# Designing a minibinder for a Baekduia soli anti-sigma factor antagonist

The target is the anti-sigma factor antagonist from Baekduia soli.

Target sequence: MPPVSRPPASEPFRIDARPRAGGATVLAVAGEVDLVSAPELAAAIAAAGGGPVVVDLSEVVFMDSSGLNVILQATRSARAEGWSFAVAPQLSEPVARLFELTAMDGYLPFDGRA

Starting binder sequence: SDDDEIEEIREEFKELQEELLDLLERARNSPNPSRRARRALRIVRRALRQMVRDGDSFSDRDIIDFYRDQIRELRRILRND

All structures and binding effects described here are computed, not measured.

## Variant 1: K14N

Q: The binder's K14, on helix 1, forms a salt bridge with target E32 and rests against target F62. What does K14N do?

A: It is predicted to weaken binding, and the calculation finds no reliable pose. Asparagine is short and neutral, so it probably cannot replace lysine's reach or charge.

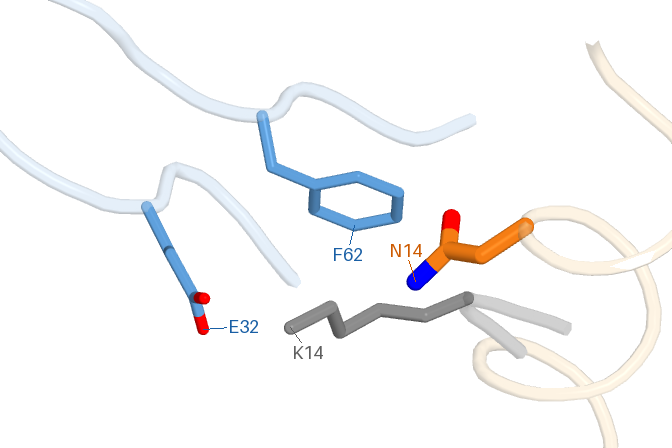
K14N overlaid on the parent's pose near target E32 and F62, with the old side chain gray, the new one orange and target residues blue. Only one of the repeated predictions is pictured each time, with dashes for its possible hydrogen bonds; a bond that most other predictions lack is treated as absent in the text.

## Variant 2: L21N and L48F

Q: Binder L21 touches target L98 and L101 and has a backbone hydrogen bond with R97. Binder L48, on helix 2, meets target L68 and T102. How do L21N and L48F fare together?

A: Predicted affinity is lower, and the binder's placement becomes uncertain. A polar asparagine may suit the leucine patch poorly, or phenylalanine may crowd its site.

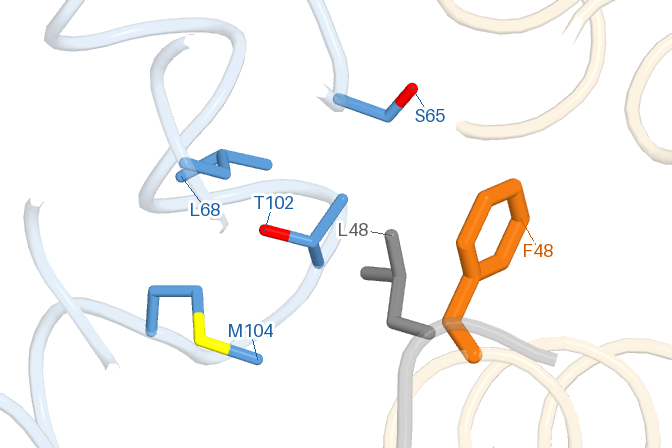
L48F overlaid on the parent's pose, with target S65, L68, T102 and M104.

## Variant 3: E18W and R28N

Q: Binder E18 only grazes target R97, while binder R28 forms a salt bridge with target E100 and contacts L101. What follows from E18W with R28N?

A: The pair is disfavored by the calculation, which yields no dependable complex. Losing the charge pair is a plausible cause, though the bulky tryptophan could also contribute.

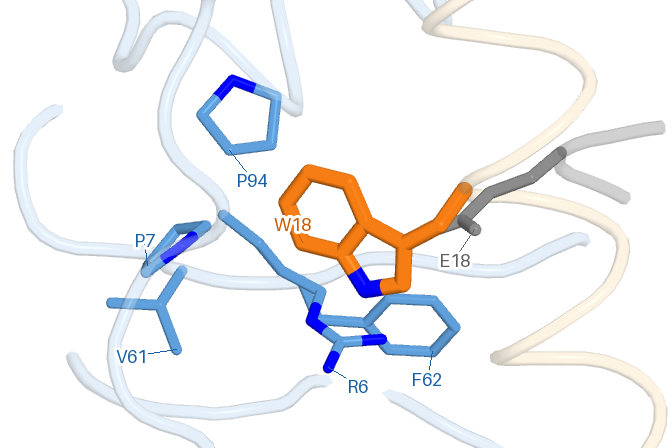
E18W with target R6, P7, V61, F62 and P94.

## Variant 4: K14L

Q: K14L puts a hydrophobic side chain where the binder's lysine meets target E32 and F62. What is the effect?

A: This variant is a poorer predicted binder, with no convincing pose. Since both polar and hydrophobic neutral replacements lose ground, the salt bridge to E32 probably matters.

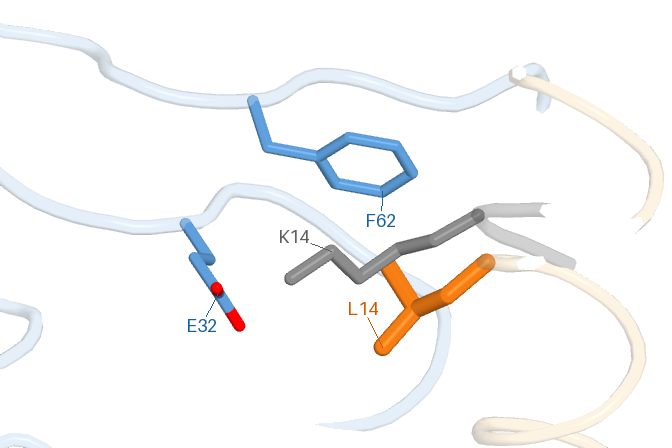
K14L beside target E32 and F62.

## Variant 5: R10Q and E18D

Q: Binder R10 forms salt bridges with target E32 and D34 and lies against V36, and binder E18 sits at the edge of target R97. What do R10Q and E18D do?

A: Predicted affinity is essentially unchanged, so the starting design remains the parent sequence. Q10 hydrogen-bonds to target D34 and touches L35 and V36, while D18 stays peripheral. Binder Y67 loses its hydrogen bond to the backbone of target S65. The charge at position 10 appears dispensable.

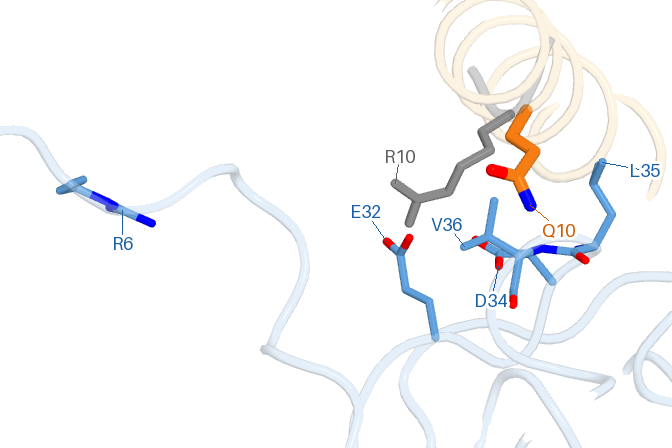
R10Q with target R6, E32, D34, L35 and V36.

## Variant 6: F13L and Y67M

Q: Binder F13 leans on target L35. Binder Y67, on helix 3, rests on target S65 and hydrogen-bonds to its side chain and backbone. What happens with F13L and Y67M?

A: The mutations are predicted to diminish binding, leaving no trustworthy pose. Both remove aromatic rings, and methionine also lacks tyrosine's hydroxyl, so either could be responsible.

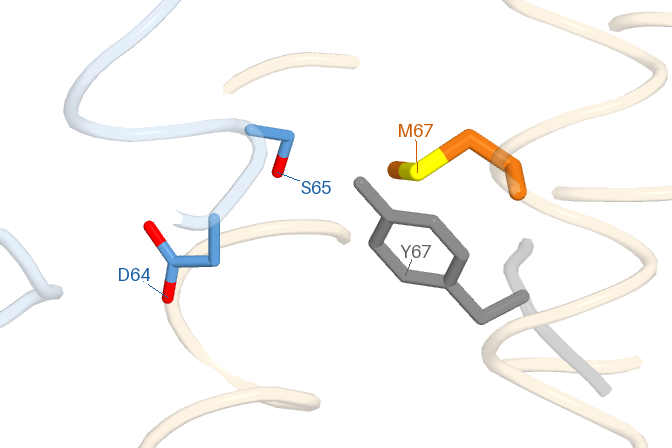
Y67M near target D64 and S65.

## Variant 7: Y67L

Q: How does the binder respond to Y67L, a lone mutation of the tyrosine that contacts target S65?

A: Predicted affinity falls, and no pose is well supported. The starting design seems to rely on tyrosine's ring or hydroxyl here, and neither leucine nor methionine offers these.

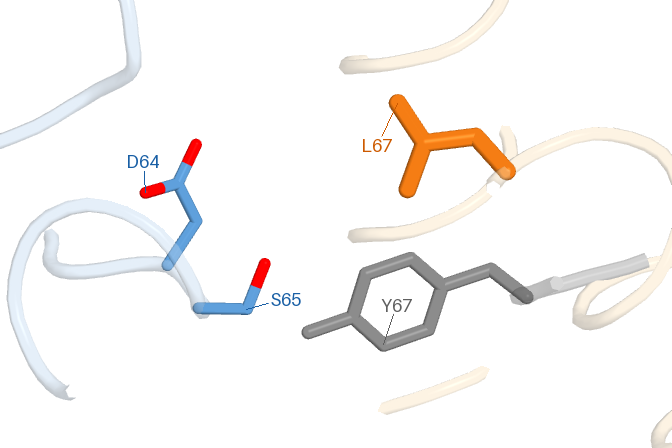
Y67L overlaid on the parent's pose, beside target D64 and S65.

## Variant 8: D22P and R28P

Q: On helix 1, binder D22 pairs with target R97, and binder R28 with target E100. What comes of D22P and R28P?

A: They are predicted to weaken binding, and the complex is poorly defined. Proline removes these charges and cannot donate the backbone hydrogen bond that a helix needs, so the helix itself may suffer.

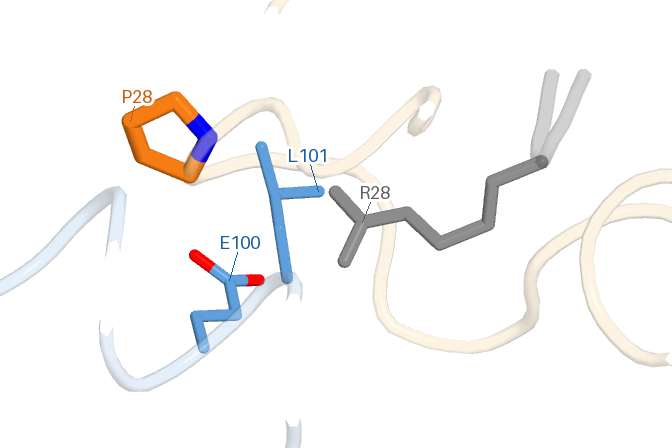
R28P overlaid on the parent's pose, next to target E100 and L101.

## Variant 9: R10E and E25N

Q: Binder R10 pairs with target E32 and D34, while binder E25 forms a salt bridge with target R97 and touches L101. How does R10E with E25N compare?

A: It is a poorer predicted binder and settles into no reliable pose. Glutamate at position 10 may be repelled by the acidic loop, and asparagine at 25 gives up the attraction to R97.

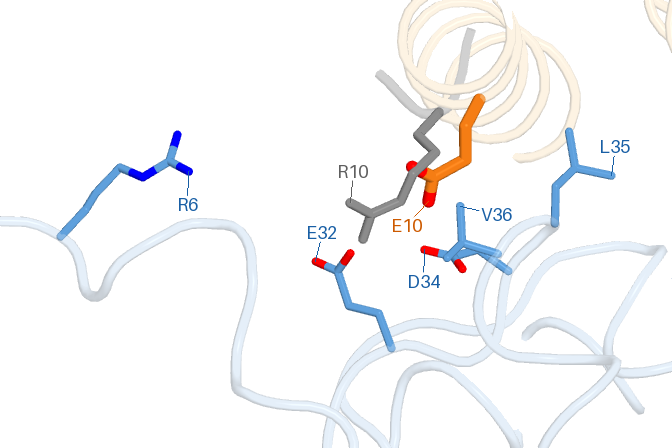
R10E with target R6, E32, D34, L35 and V36.

## Variant 10: R10A and Y67L

Q: R10A trims the binder's arginine facing target E32, D34 and V36, and Y67L replaces its tyrosine at target S65. What is the result?

A: The calculation disfavors the combination and cannot place it with confidence. Y67L does this by itself, so the variant says little about alanine at position 10.

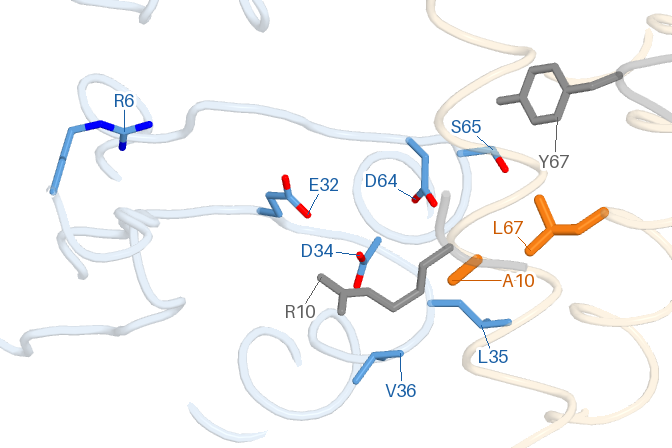
R10A and Y67L with target R6, E32, D34, L35, V36, D64 and S65.

## Variant 11: L21F and R45Q

Q: Binder L21 lies against target L98 and L101, and binder R45, on helix 2, brushes target T102 and A103. What do L21F and R45Q bring?

A: They are predicted to strengthen binding, and this variant becomes the parent sequence. F21 covers target R97, L98 and L101, and Q45 hydrogen-bonds to the L101 backbone. Nearby, binder V52 shifts from target L72 and Q73 toward S65, and binder Y67 loses its bond to the S65 backbone. Fuller coverage of the hydrophobic patch, the new hydrogen bond, or both may explain the gain.

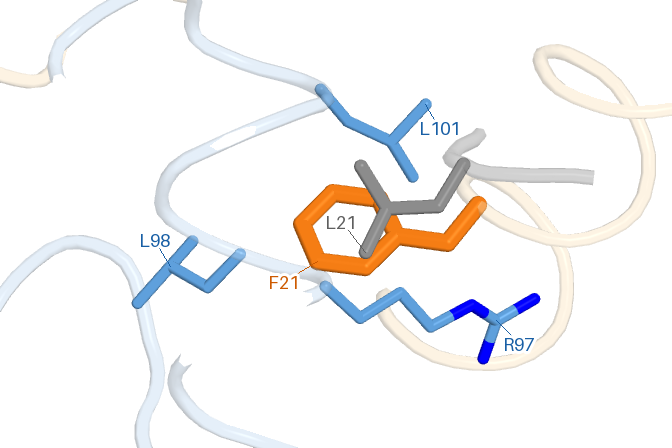
L21F with target R97, L98 and L101.

## Variant 12: R10A and G55A

Q: Binder R10 still forms salt bridges with target E32 and D34, and binder G55, on helix 2, hardly reaches target N69. What happens with R10A and G55A?

A: Predicted affinity is much higher, and both mutations enter the parent sequence. A55 rests against target N69. A10 makes little contact, but binder I6 now meets target L35 and V36, and binder I9 meets L35, which binder F13 leaves. A small residue at 10 may let the isoleucines approach, and alanine at 55 may steady the helix, but their shares cannot be separated.

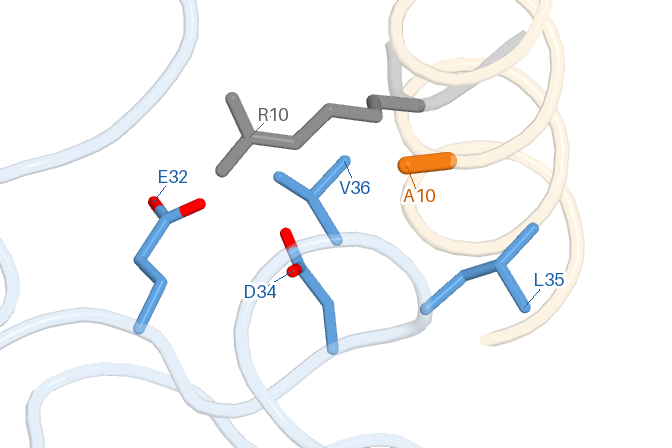
R10A with target E32, D34, L35 and V36.

## Variant 13: R53L

Q: Binder R53, on helix 2, has a backbone hydrogen bond with target R76, and their positive charges lie close together. What does R53L do?

A: It is predicted to boost binding greatly and is carried into the parent sequence. L53 keeps the backbone bond and nestles against target M104 and Y107, while binder R49 gains a hydrogen bond to the backbone of target A103. This single mutation probably both relieves repulsion and covers hydrophobic surface.

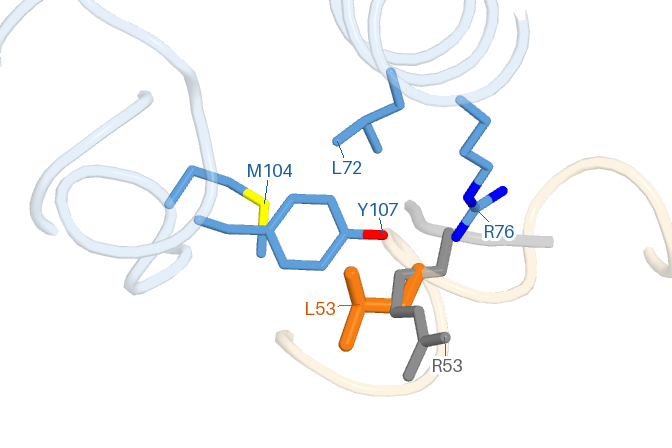
R53L with target L72, R76, M104 and Y107.

## Variant 14: R49Q and I63Y

Q: Binder R49 hydrogen-bonds to the backbone of target A103 and lies on M104, while binder I63, on helix 3, skims target S65. How do R49Q and I63Y fare?

A: This variant is a much poorer predicted binder. Q49 keeps the arginine's contacts and adds target Y107, and Y63 meets target S66. Elsewhere, binder F21 loses contact with target R97, and binder D56 loses its hydrogen bond to target Q73. These losses suggest a shifted fit, but the contacts do not readily explain so large a drop.

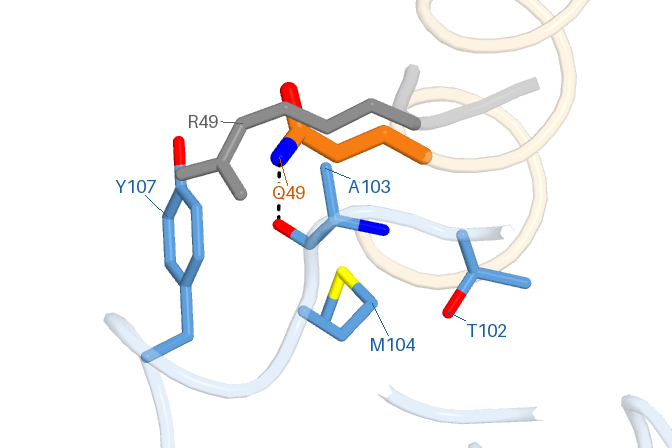
R49Q with target T102, A103, M104 and Y107.

## Variant 15: A10M and K14L

Q: Binder A10 lightly brushes target D34, L35 and V36, and binder K14 still contacts target E32 and F62. What follows from A10M with K14L?

A: The pair is strongly disfavored by the calculation, with no credible pose. K14L alone lowers predicted affinity in the starting design, so the missing salt bridge is a likely cause. Methionine's own effect is unresolved.

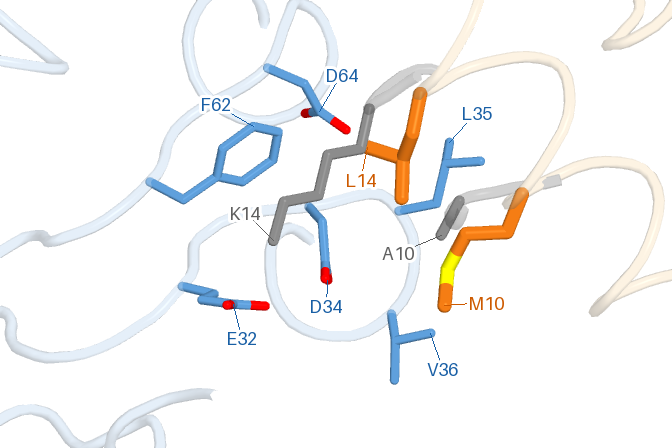
A10M and K14L with target E32, D34, L35, V36, F62 and D64.

## Variant 16: E7R and L41F

Q: Binder E7 grazes target V36, and binder L41, on helix 2, has no consistent contact with the target. What do E7R and L41F change?

A: The result is a better predicted binder and becomes the parent sequence. R7 stays marginal, but F41 reaches target L101, which binder R28 no longer touches. Binder Q45 gains a hydrogen bond to the backbone of target E100 and contact with A103. The ring may help by covering L101, although a charge effect from E7R cannot be excluded.

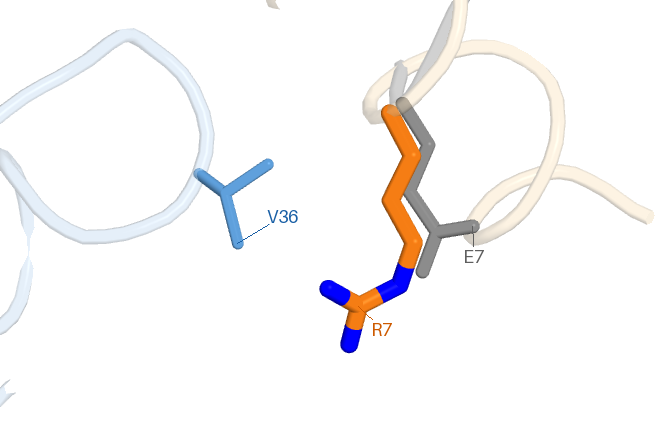
E7R near target V36.

## Variant 17: Q45R and D60F

Q: Binder Q45 hydrogen-bonds to the backbone of target E100 and touches A103, while binder D60, on helix 3, only brushes target L35. What is the effect of Q45R with D60F?

A: They are predicted to diminish binding. R45 keeps the glutamine's contacts and adds target L101, and F60 rests on target L35, so the contacts offer no clear explanation. The outcome fits a preference for glutamine at 45, but that position never changes alone.

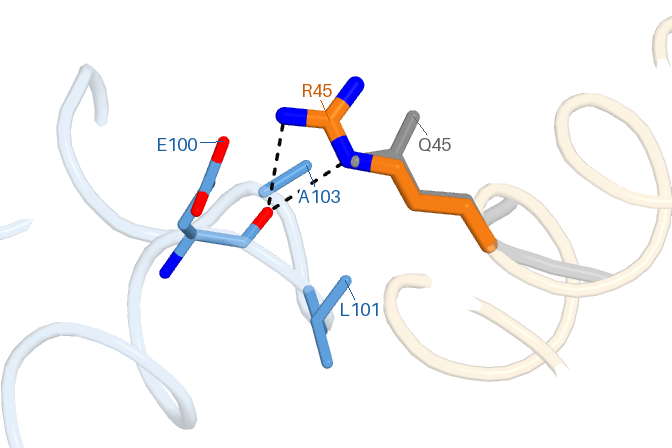
Q45R with target E100, L101 and A103.

## Variant 18: L24V and R49K

Q: Binder L24 makes faint contact with target L101, and binder R49 engages target M104 and the A103 backbone. How do L24V and R49K compare with the parent sequence?

A: Predicted affinity is lower. K49 touches target A103 and M104 without the hydrogen bond, and V24 remains marginal. Binder E25 loses target L101, and binder V52 loses target M104. Either mutation may loosen the fit. The lost bond is unlikely to be the whole story at position 49, since the R49Q variant keeps it and is also disfavored.

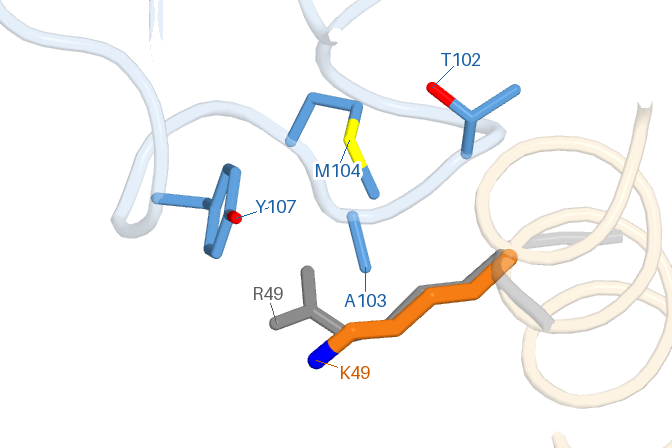
R49K with target T102, A103, M104 and Y107.

## The final design

Variant 16 is the best design overall, carrying E7R, R10A, L21F, L41F, R45Q, R53L and G55A. Its predicted affinity is much higher than the starting design's, and its interface is modelled with confidence.

Final binder sequence: SDDDEIREIAEEFKELQEELFDLLERARNSPNPSRRARRAFRIVQRALRQMVLDADSFSDRDIIDFYRDQIRELRRILRND

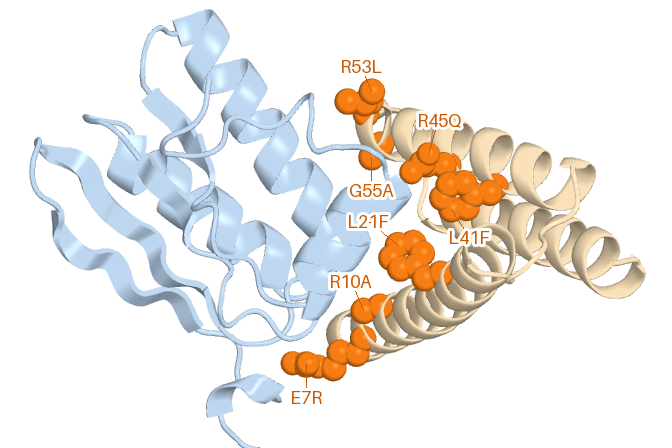
The final complex, with the target pale blue, the binder pale orange and side chains that differ from the start as orange spheres.

## What this target wants from a binder

The predictions favor hydrophobic side chains over the target's nonpolar patches. Binder F21 and F41 cover target L101, with F21 also on L98. Binder L48 meets target T102, V52 and L53 cover target L72 and M104, and I6 and I9 rest on target L35. The best support is for leucine at 53, tested alone. Alanines at 10 and 55 are favored as a pair.

Around these patches, the predictions favor complementary charges: binder K14 for target E32, binder D22 and E25 for target R97, and binder R28 for target E100. Only K14 is tested by itself. Polar side chains supply hydrogen bonds, with binder Q17, Q45 and R49 reaching the target's backbone and binder D56 reaching target Q73.

The calculations argue against a positive charge beside target R76, a neutral residue at binder position 14 and, at least in the starting design, leucine in place of binder Y67. Paired mutations also suggest avoiding prolines in helix 1, asparagine at 21, glutamate at 10 and replacements of R49.